Client: The target is a Mop domain-containing protein from Bacteroidota.

Target sequence: MNILNGKIVEIKQSGALLLVKIENNNTLFTSIIIEDSEQNKQLEIGKNVRFSFKETEVIISKTSELKISLQNQIHCKVTAIAIGELLAEIILNFNQQLITSLITANACNQLGLQVNDDVVALIKTNEINIRTND

Starting minibinder: GASPFKYQFASDKEEVKALLYRVIQKKGDDDLREYFQNNMKEIMSSKAFSDFKKKYLSLKTEDEKEKFAEDFLKKLQ

Folding the sequences together gives this model.
Amino acid sequence: MNILNGKIVEIKQSGALLLVKIENNNTLFTSIIIEDSEQNKQLEIGKNVRFSFKETEVIISKTSELKISLQNQIHCKVTAIAIGELLAEIILNFNQQLITSLITANACNQLGLQVNDDVVALIKTNEINIRTND
Amino acid sequence: GASPFKYQFASDKEEVKALLYRVIQKKGDDDLREYFQNNMKEIMSSKAFSDFKKKYLSLKTEDEKEKFAEDFLKKLQ
Repeated sequence: MNILNGKIVEIKQSGALLLVKIENNNTLFTSIIIEDSEQNKQLEIGKNVRFSFKETEVIISKTSELKISLQNQIHCKVTAIAIGELLAEIILNFNQQLITSLITANACNQLGLQVNDDVVALIKTNEINIRTND
Repeated sequence: GASPFKYQFASDKEEVKALLYRVIQKKGDDDLREYFQNNMKEIMSSKAFSDFKKKYLSLKTEDEKEKFAEDFLKKLQ
């Protein structure tokens, strides 16, 4: 599980859906949550929160400025690669913070991923979970 | 046992940092993960980390390295 800290800077609601924007070191992350009433009461603009996303949900692109529906596009540098028979674990540096992507070994090889590559981490809005620090 | 992974790192410092992060992830300790992320620069520049890195790099097996990393992380609290 990737876990980062941020501050809520925007909340929009439509029925049971919340769209939340979280600022982490001058980078905006967007999360869409299907929440009950208790979770809504805990989220407010200006609140410091933890947000998380699974390693398996981090997509890597070597192309920047993609025109795709993935709203979270995070510029990173590859700092470590652990490649096994079926899977590759990619450690990415983003503003002096680490995030991990877990992809197939074949995808790692097809992309020609190497340490020190500049890449974009792609994360769907529905894969980001938010928790209050309380 | 032998690791099923082949590793690539930018430097010895990055190797040790990546292994510490992997051990933290395996433990599932969210508070330790947050502490490590928020204090990474200070940890990496400390004498304790320098001493840890020197001994870590002398270890022969991944199991020894992981056990030694677990001990270091306990000291960070």

Consultant: All structures and outcomes here are computed, and none is measured.

Client: Describe how F9Y, in the binder's strand, changes predicted binding. The starting design has no reliable pose to show F9's contacts.

Consultant: It is predicted to bind far more tightly and becomes the parent sequence. Y9 rests against target A80. The added hydroxyl has no evident partner, so the contacts don't explain the gain.

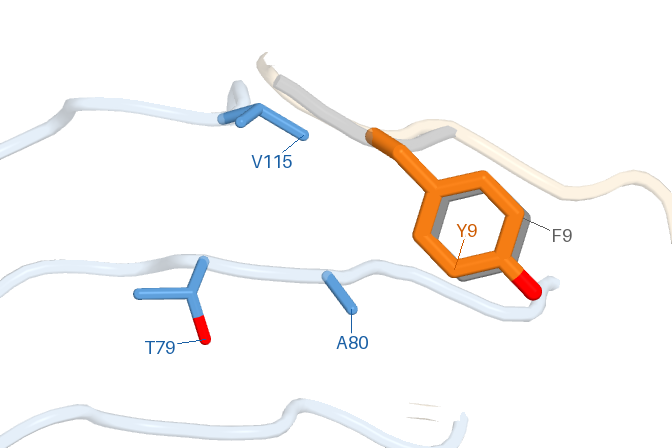
F9Y near target T79, A80 and V115, with the old side chain gray, the new orange and target residues blue. These views use one predicted model apiece and draw its polar contacts as dashes; the description keeps to bonds found in a majority of the models.

Client: True or false: F5L+K6R+A10V+R22E strengthens predicted binding. In the binder's strand, F5 lies against target A82, I83 and G84, and K6 pairs backbones with target I83. Loop residue A10 grazes target T79, V115 and N116; first-helix R22 salt-bridges target E89 and touches I91.

Consultant: False; predicted binding gets far weaker, with no dependable pose. Placing glutamate opposite target E89 may cause repulsion, though any of these substitutions could contribute.

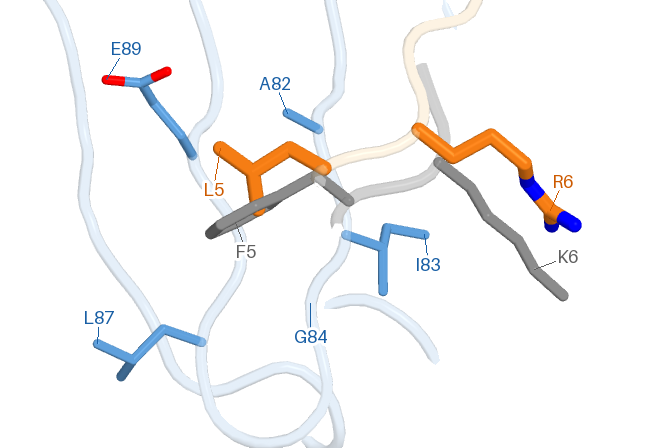
F5L and K6R near target A82, I83, G84, L87 and E89.

Client: Does E14D+Y21T+D30S+Q37T bring stronger predicted binding? In the first helix, E14 brushes target T79 and Y21 contacts target I91 and L98. In the second, D30 touches target I3 and salt-bridges R131, while Q37 meets target Q97. Y21 and Q37 both hydrogen-bond to target L98's backbone.

Consultant: No, it weakens sharply, and the placement becomes uncertain. The shorter side chains may fail to reach their partners.

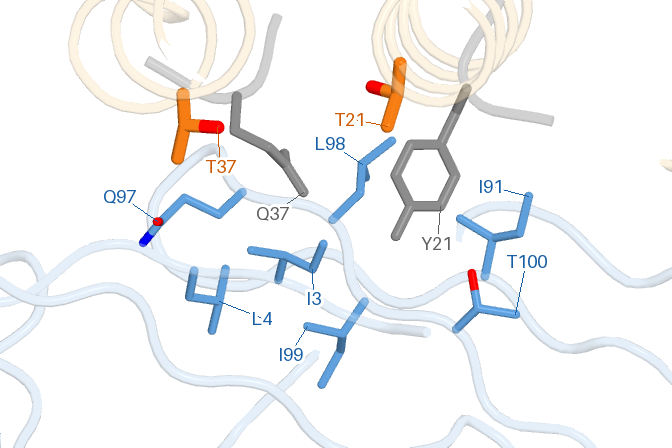
Y21T and Q37T near target I91, Q97, L98 and T100.

Client: How does E34Q compare with the parent sequence? Second-helix E34 touches and hydrogen-bonds to target N5, and salt-bridges R50.

Consultant: It is predicted to bind more weakly. Q34 still touches target N5 but loses the hydrogen bond and salt bridge, despite its similar size, suggesting that charge matters here. Binder Q25's new hydrogen bond to target M1's backbone apparently cannot compensate.

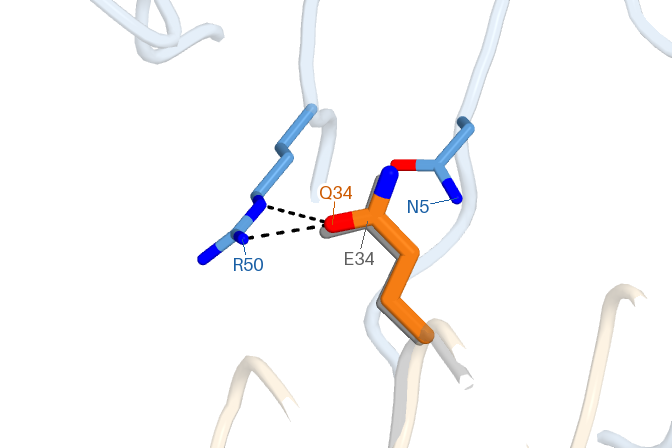
E34Q near target N5 and R50.

Client: True or false: Q8Y+K17R strengthens predicted binding. Strand residue Q8 pairs backbones with target I81; first-helix K17 leans on target L98.

Consultant: True, it improves, and this becomes the parent sequence. Y8 keeps the pairing and covers target I81 and I83, plausibly burying their hydrophobic surface. R17 retains target L98 and adds a hydrogen bond to N93. Binder A10 and M40 also settle against target T79 and Q96, respectively. Either substitution could be responsible.

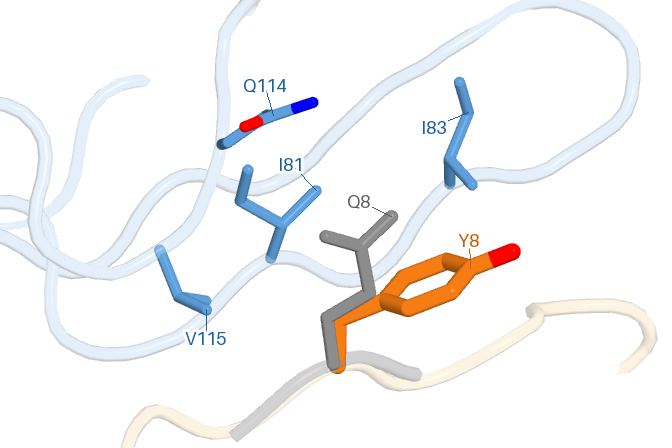
Q8Y near target I81, I83, Q114 and V115.

Client: Does F5L+E34M+Q37D+K41R bring stronger predicted binding? F5 covers target A82 to G84, E34 meets target N5 and R50, Q37 holds target Q97 and L98, and second-helix K41 touches target Q96.

Consultant: No, it weakens greatly, leaving no trustworthy pose. Losing E34's charge probably hurts again, but the other substitutions may too.

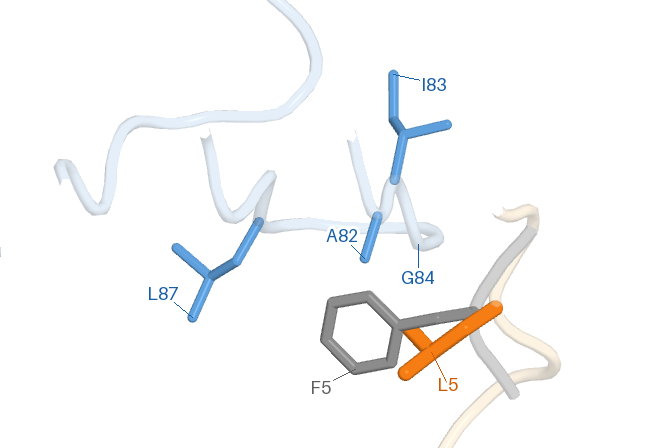
F5L near target A82, I83, G84 and L87.

Client: Describe how A2R+S3P+Q25K+D30E binds. A2 and S3, in the opening loop, have no lasting target contacts. First-helix Q25 grazes target M1 and E55; D30 salt-bridges target R131.

Consultant: It is predicted to bind more tightly and becomes the parent sequence. K25 salt-bridges target E55 and E89 and hydrogen-bonds to T100. The longer E30 touches target I3 and bridges R50 as well as R131. R2 and P3 make no persistent contacts. Better charge matching is a likely explanation, though no substitution is isolated.

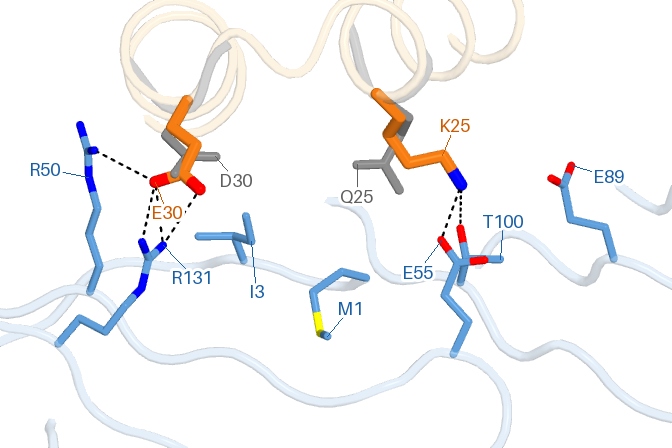
D30E and Q25K near target I3, R50, E55, E89, T100 and R131.

Client: True or false: Y8N+Y21M+E34K+Q37E strengthens predicted binding. Y8 covers target I81 and I83, Y21 and Q37 bond to target L98's backbone, and E34 bridges target R50.

Consultant: False; it falls steeply, with no reliable pose. Aromatic rings disappear, and K34 may repel target R50.

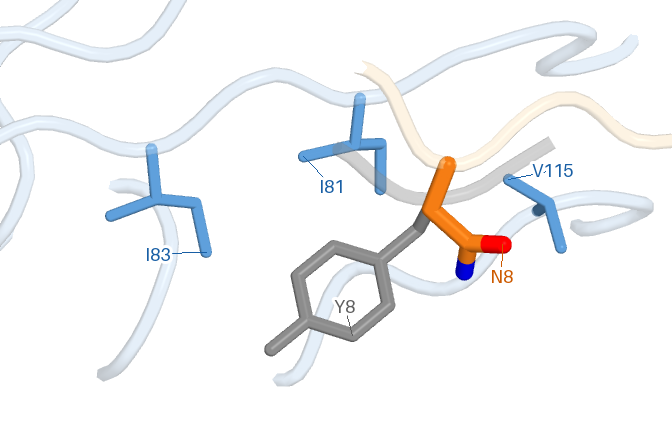
Y8N near target I81, I83 and V115.

Client: Does Y8L+Y9F+Y21F+Q37Y bring stronger predicted binding? Y8 lies on target I81 and I83, Y9 on target A80, and Y21 and Q37 bond to target L98.

Consultant: No, it is far weaker, and no convincing pose emerges. This reverses the favorable F9Y and removes Y21's hydrogen-bonding hydroxyl, suggesting that hydrophobic bulk alone is insufficient.

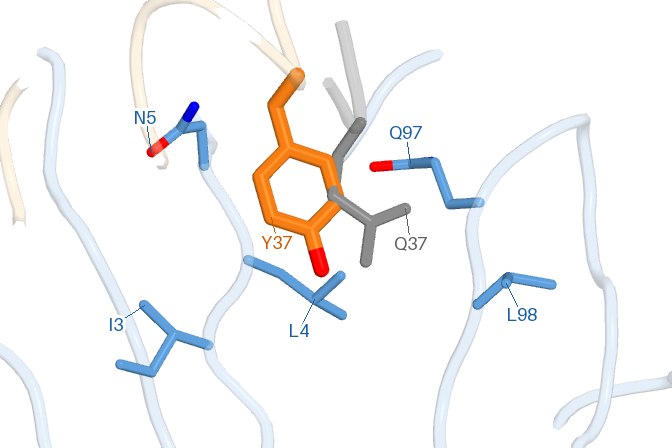
Q37Y near target I3, L4, N5, Q97 and L98.

Client: How does E34P+Q37N compare? E34 contacts target N5 and R50; Q37 contacts target Q97 and L98's backbone.

Consultant: It is predicted to bind far more weakly. P34 touches target I3, L4, N5 and R50 without a salt bridge. N37 keeps its predecessor's contacts and adds target L4. Binder E30 trades its bridge to target R50 for a hydrogen bond involving backbone, and binder N38 loses its bond to target N5. Proline may distort the helix as well as removing charge.

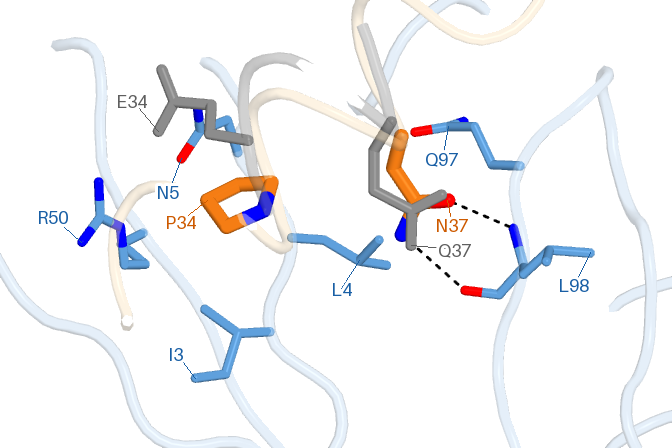
E34P and Q37N near target I3, L4, N5, R50, Q97 and L98.

Client: True or false: F5I+R17Y+E30Y+K41Y strengthens predicted binding. F5 covers target A82 to G84, R17 meets target N93 and L98, E30 bridges target R50 and R131, and K41 touches target Q96.

Consultant: False; it drops heavily, without a credible pose. Tyrosine cannot reproduce E30's salt bridges, which is one possible cause.

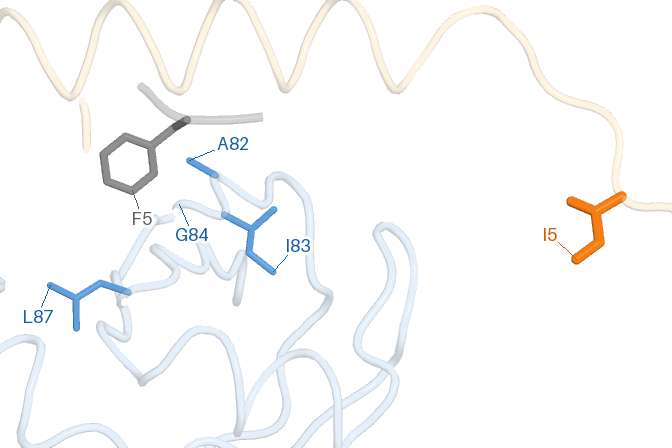
F5I, laid onto the parent sequence's pose, near target A82, I83, G84 and L87.

Client: Does K6R+Y21W+K25F+Q37D bring stronger predicted binding? K6 pairs with target I83, Y21 and Q37 bond to target L98, and K25 engages target E55, E89 and T100.

Consultant: No, it weakens greatly, and the pose is unresolved. F25 offers the target's acidic patch no countercharge, and W21 may be too bulky.

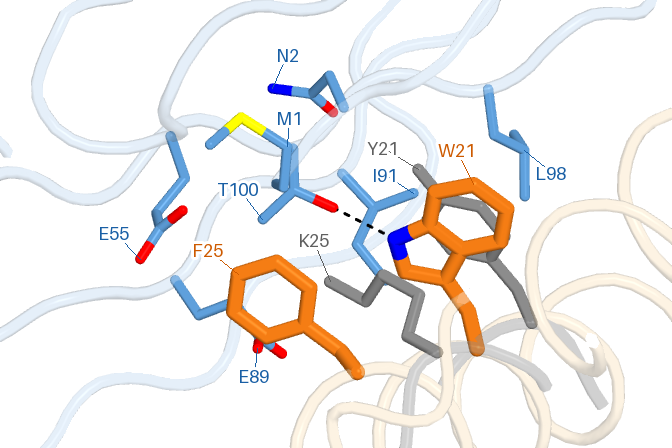
Y21W and K25F near target E55, E89, L98 and T100.

Client: Describe how Y8L+A10N+E30L+N38L binds. Y8 covers target I81 and I83, A10 touches and pairs backbones with target T79, E30 bridges target R50 and R131, and second-helix N38 hydrogen-bonds to target N5.

Consultant: It is predicted to bind far more weakly, with no dependable placement. Leucines at 30 and 38 cannot make those polar interactions, which may contribute.

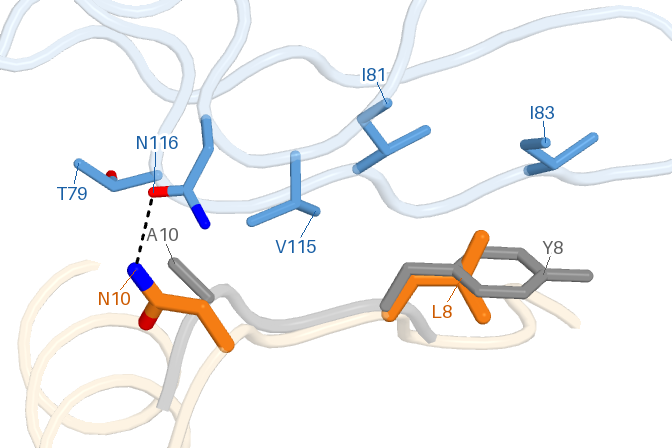
Y8L and A10N near target T79, I81, I83, V115 and N116.

Client: True or false: Q37N alone strengthens predicted binding. Q37 rests on target Q97 and hydrogen-bonds to L98's backbone.

Consultant: False; it gets weaker. N37 keeps the hydrogen bond but loses target Q97, while binder Y21 switches its bond from target L98 to T100. Glutamine's extra length seems to suit this site. The loss is smaller than with E34P+Q37N, implicating the proline there.

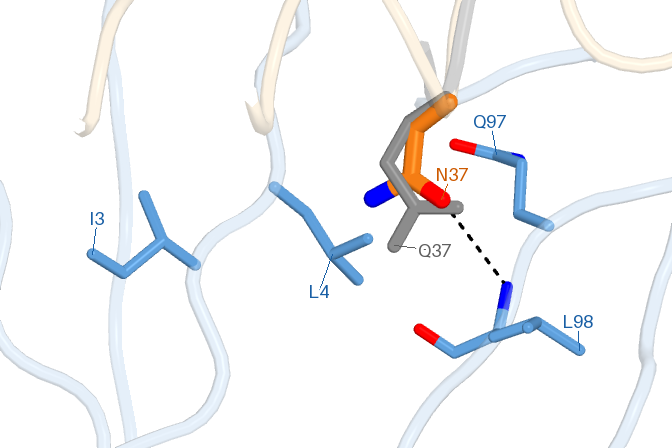
Q37N near target I3, L4, Q97 and L98.

Client: Does Y9W+E14T+Y21I+Q37E bring stronger predicted binding? Y9 touches target A80, E14 touches target T79, and Y21 and Q37 bond to target L98's backbone.

Consultant: No, it is much weaker, with no reliable pose. Neither isoleucine nor charged glutamate can donate a side-chain hydrogen bond, possibly leaving that backbone unpartnered.

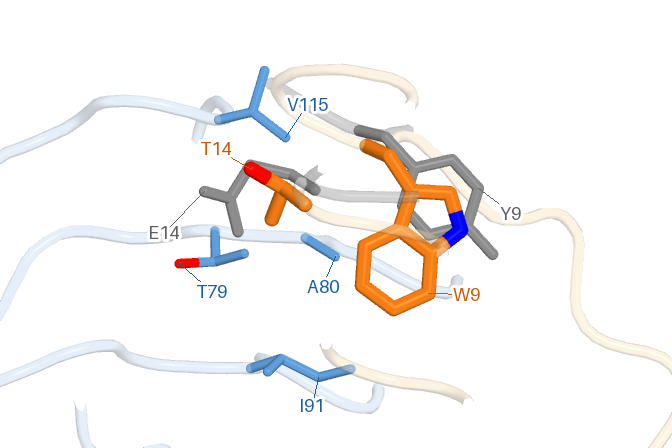
Y9W and E14T near target T79, A80, I91 and V115.

Client: How does E42A compare? Second-helix E42 has no persistent target contact.

Consultant: It is predicted to bind about as the parent sequence does, and is not carried forward. A42 also stays clear of the target, probably explaining the tolerance.

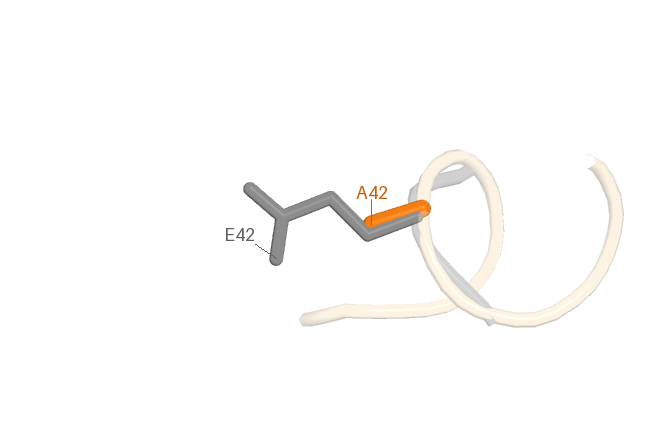
E42A, with no target residue close enough to draw.

Client: True or false: Y8I+K25A strengthens predicted binding. Y8 pairs with target I81 and covers I81 and I83; K25 engages target E55, E89 and T100.

Consultant: False; it gets far weaker. I8 keeps the backbone pairing but shifts its side chain to target V115, and A25 loses steady contact. Binder K6's pairing with target I83 and binder R22's bridge to target E89 disappear, although binder Y7 gains a hydrogen bond to that glutamate. Both strand pairing and charge matching seem to suffer.

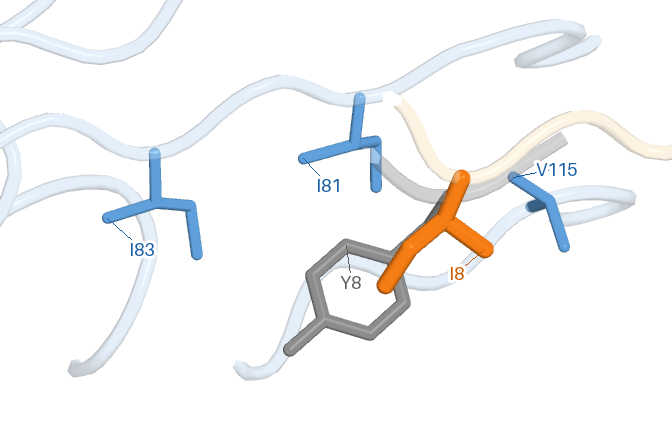
Y8I near target I81, I83 and V115.

Client: Does Y7Q+E14M+E34L+K41N bring stronger predicted binding? Strand residue Y7 touches target A82, E14 target T79, E34 target N5 and R50, and K41 target Q96.

Consultant: No, it weakens sharply. Q7 retains target A82, M14 loses steady contact, and N41 adds a hydrogen bond to target Q96. L34 touches target I3, L4, N5 and R50 but cannot form a salt bridge. Binder F5 slips off target A82 and I83, and binder Y8 off I83. The lost charge and looser strand packing probably outweigh the additions.

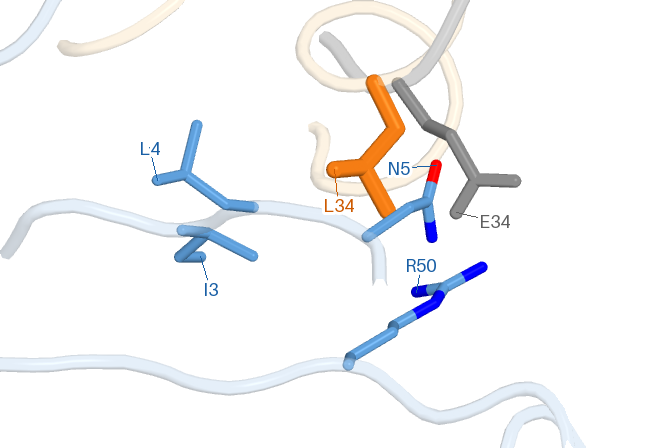
E34L near target I3, L4, N5 and R50.

Client: Which design comes out best?

Consultant: The one carrying A2R+S3P+Q8Y+F9Y+K17R+Q25K+D30E. It has a confidently modelled interface and is predicted to bind far better than the start.

Final sequence: GRPPFKYYYASDKEEVRALLYRVIKKKGDEDLREYFQNNMKEIMSSKAFSDFKKKYLSLKTEDEKEKFAEDFLKKLQ

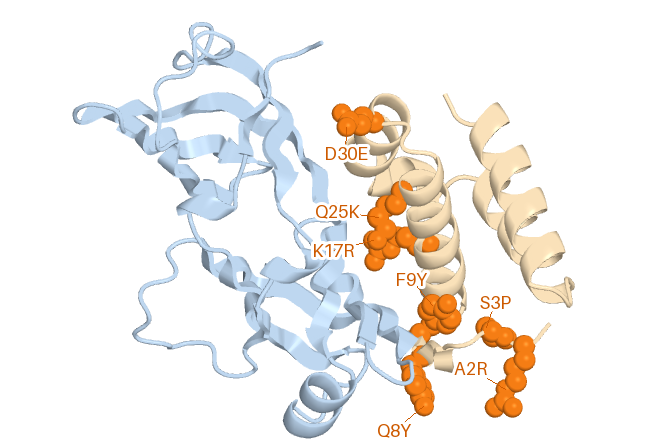
The final complex, with the target pale blue, the binder pale orange and side chains differing from the start as orange spheres.

Client: What does this target want from a binder?

Consultant: The predictions favor a strand paired with target T79, I81 and I83, carrying aromatic F5, Y7, Y8 and Y9. On the helices, they favor positive R22 and K25 facing the target's E55/E89 patch, and negative E30, D31 and E34 facing its R50/R131 patch. Binder Y21 and Q37 supply hydrogen bonds to target L98's backbone, supported by binder R17 at target N93 and binder N38 at target N5.

Single substitutions give the clearest support for tyrosine at 9, negative charge at 34 and glutamine's reach at 37, while position 42 tolerates alanine. The other preferences are inferred from contacts and combined changes. The predictions argue against neutralizing or reversing paired charges, shrinking the aromatics, removing the hydrogen-bond donors at 21 and 37, or putting proline in the second helix.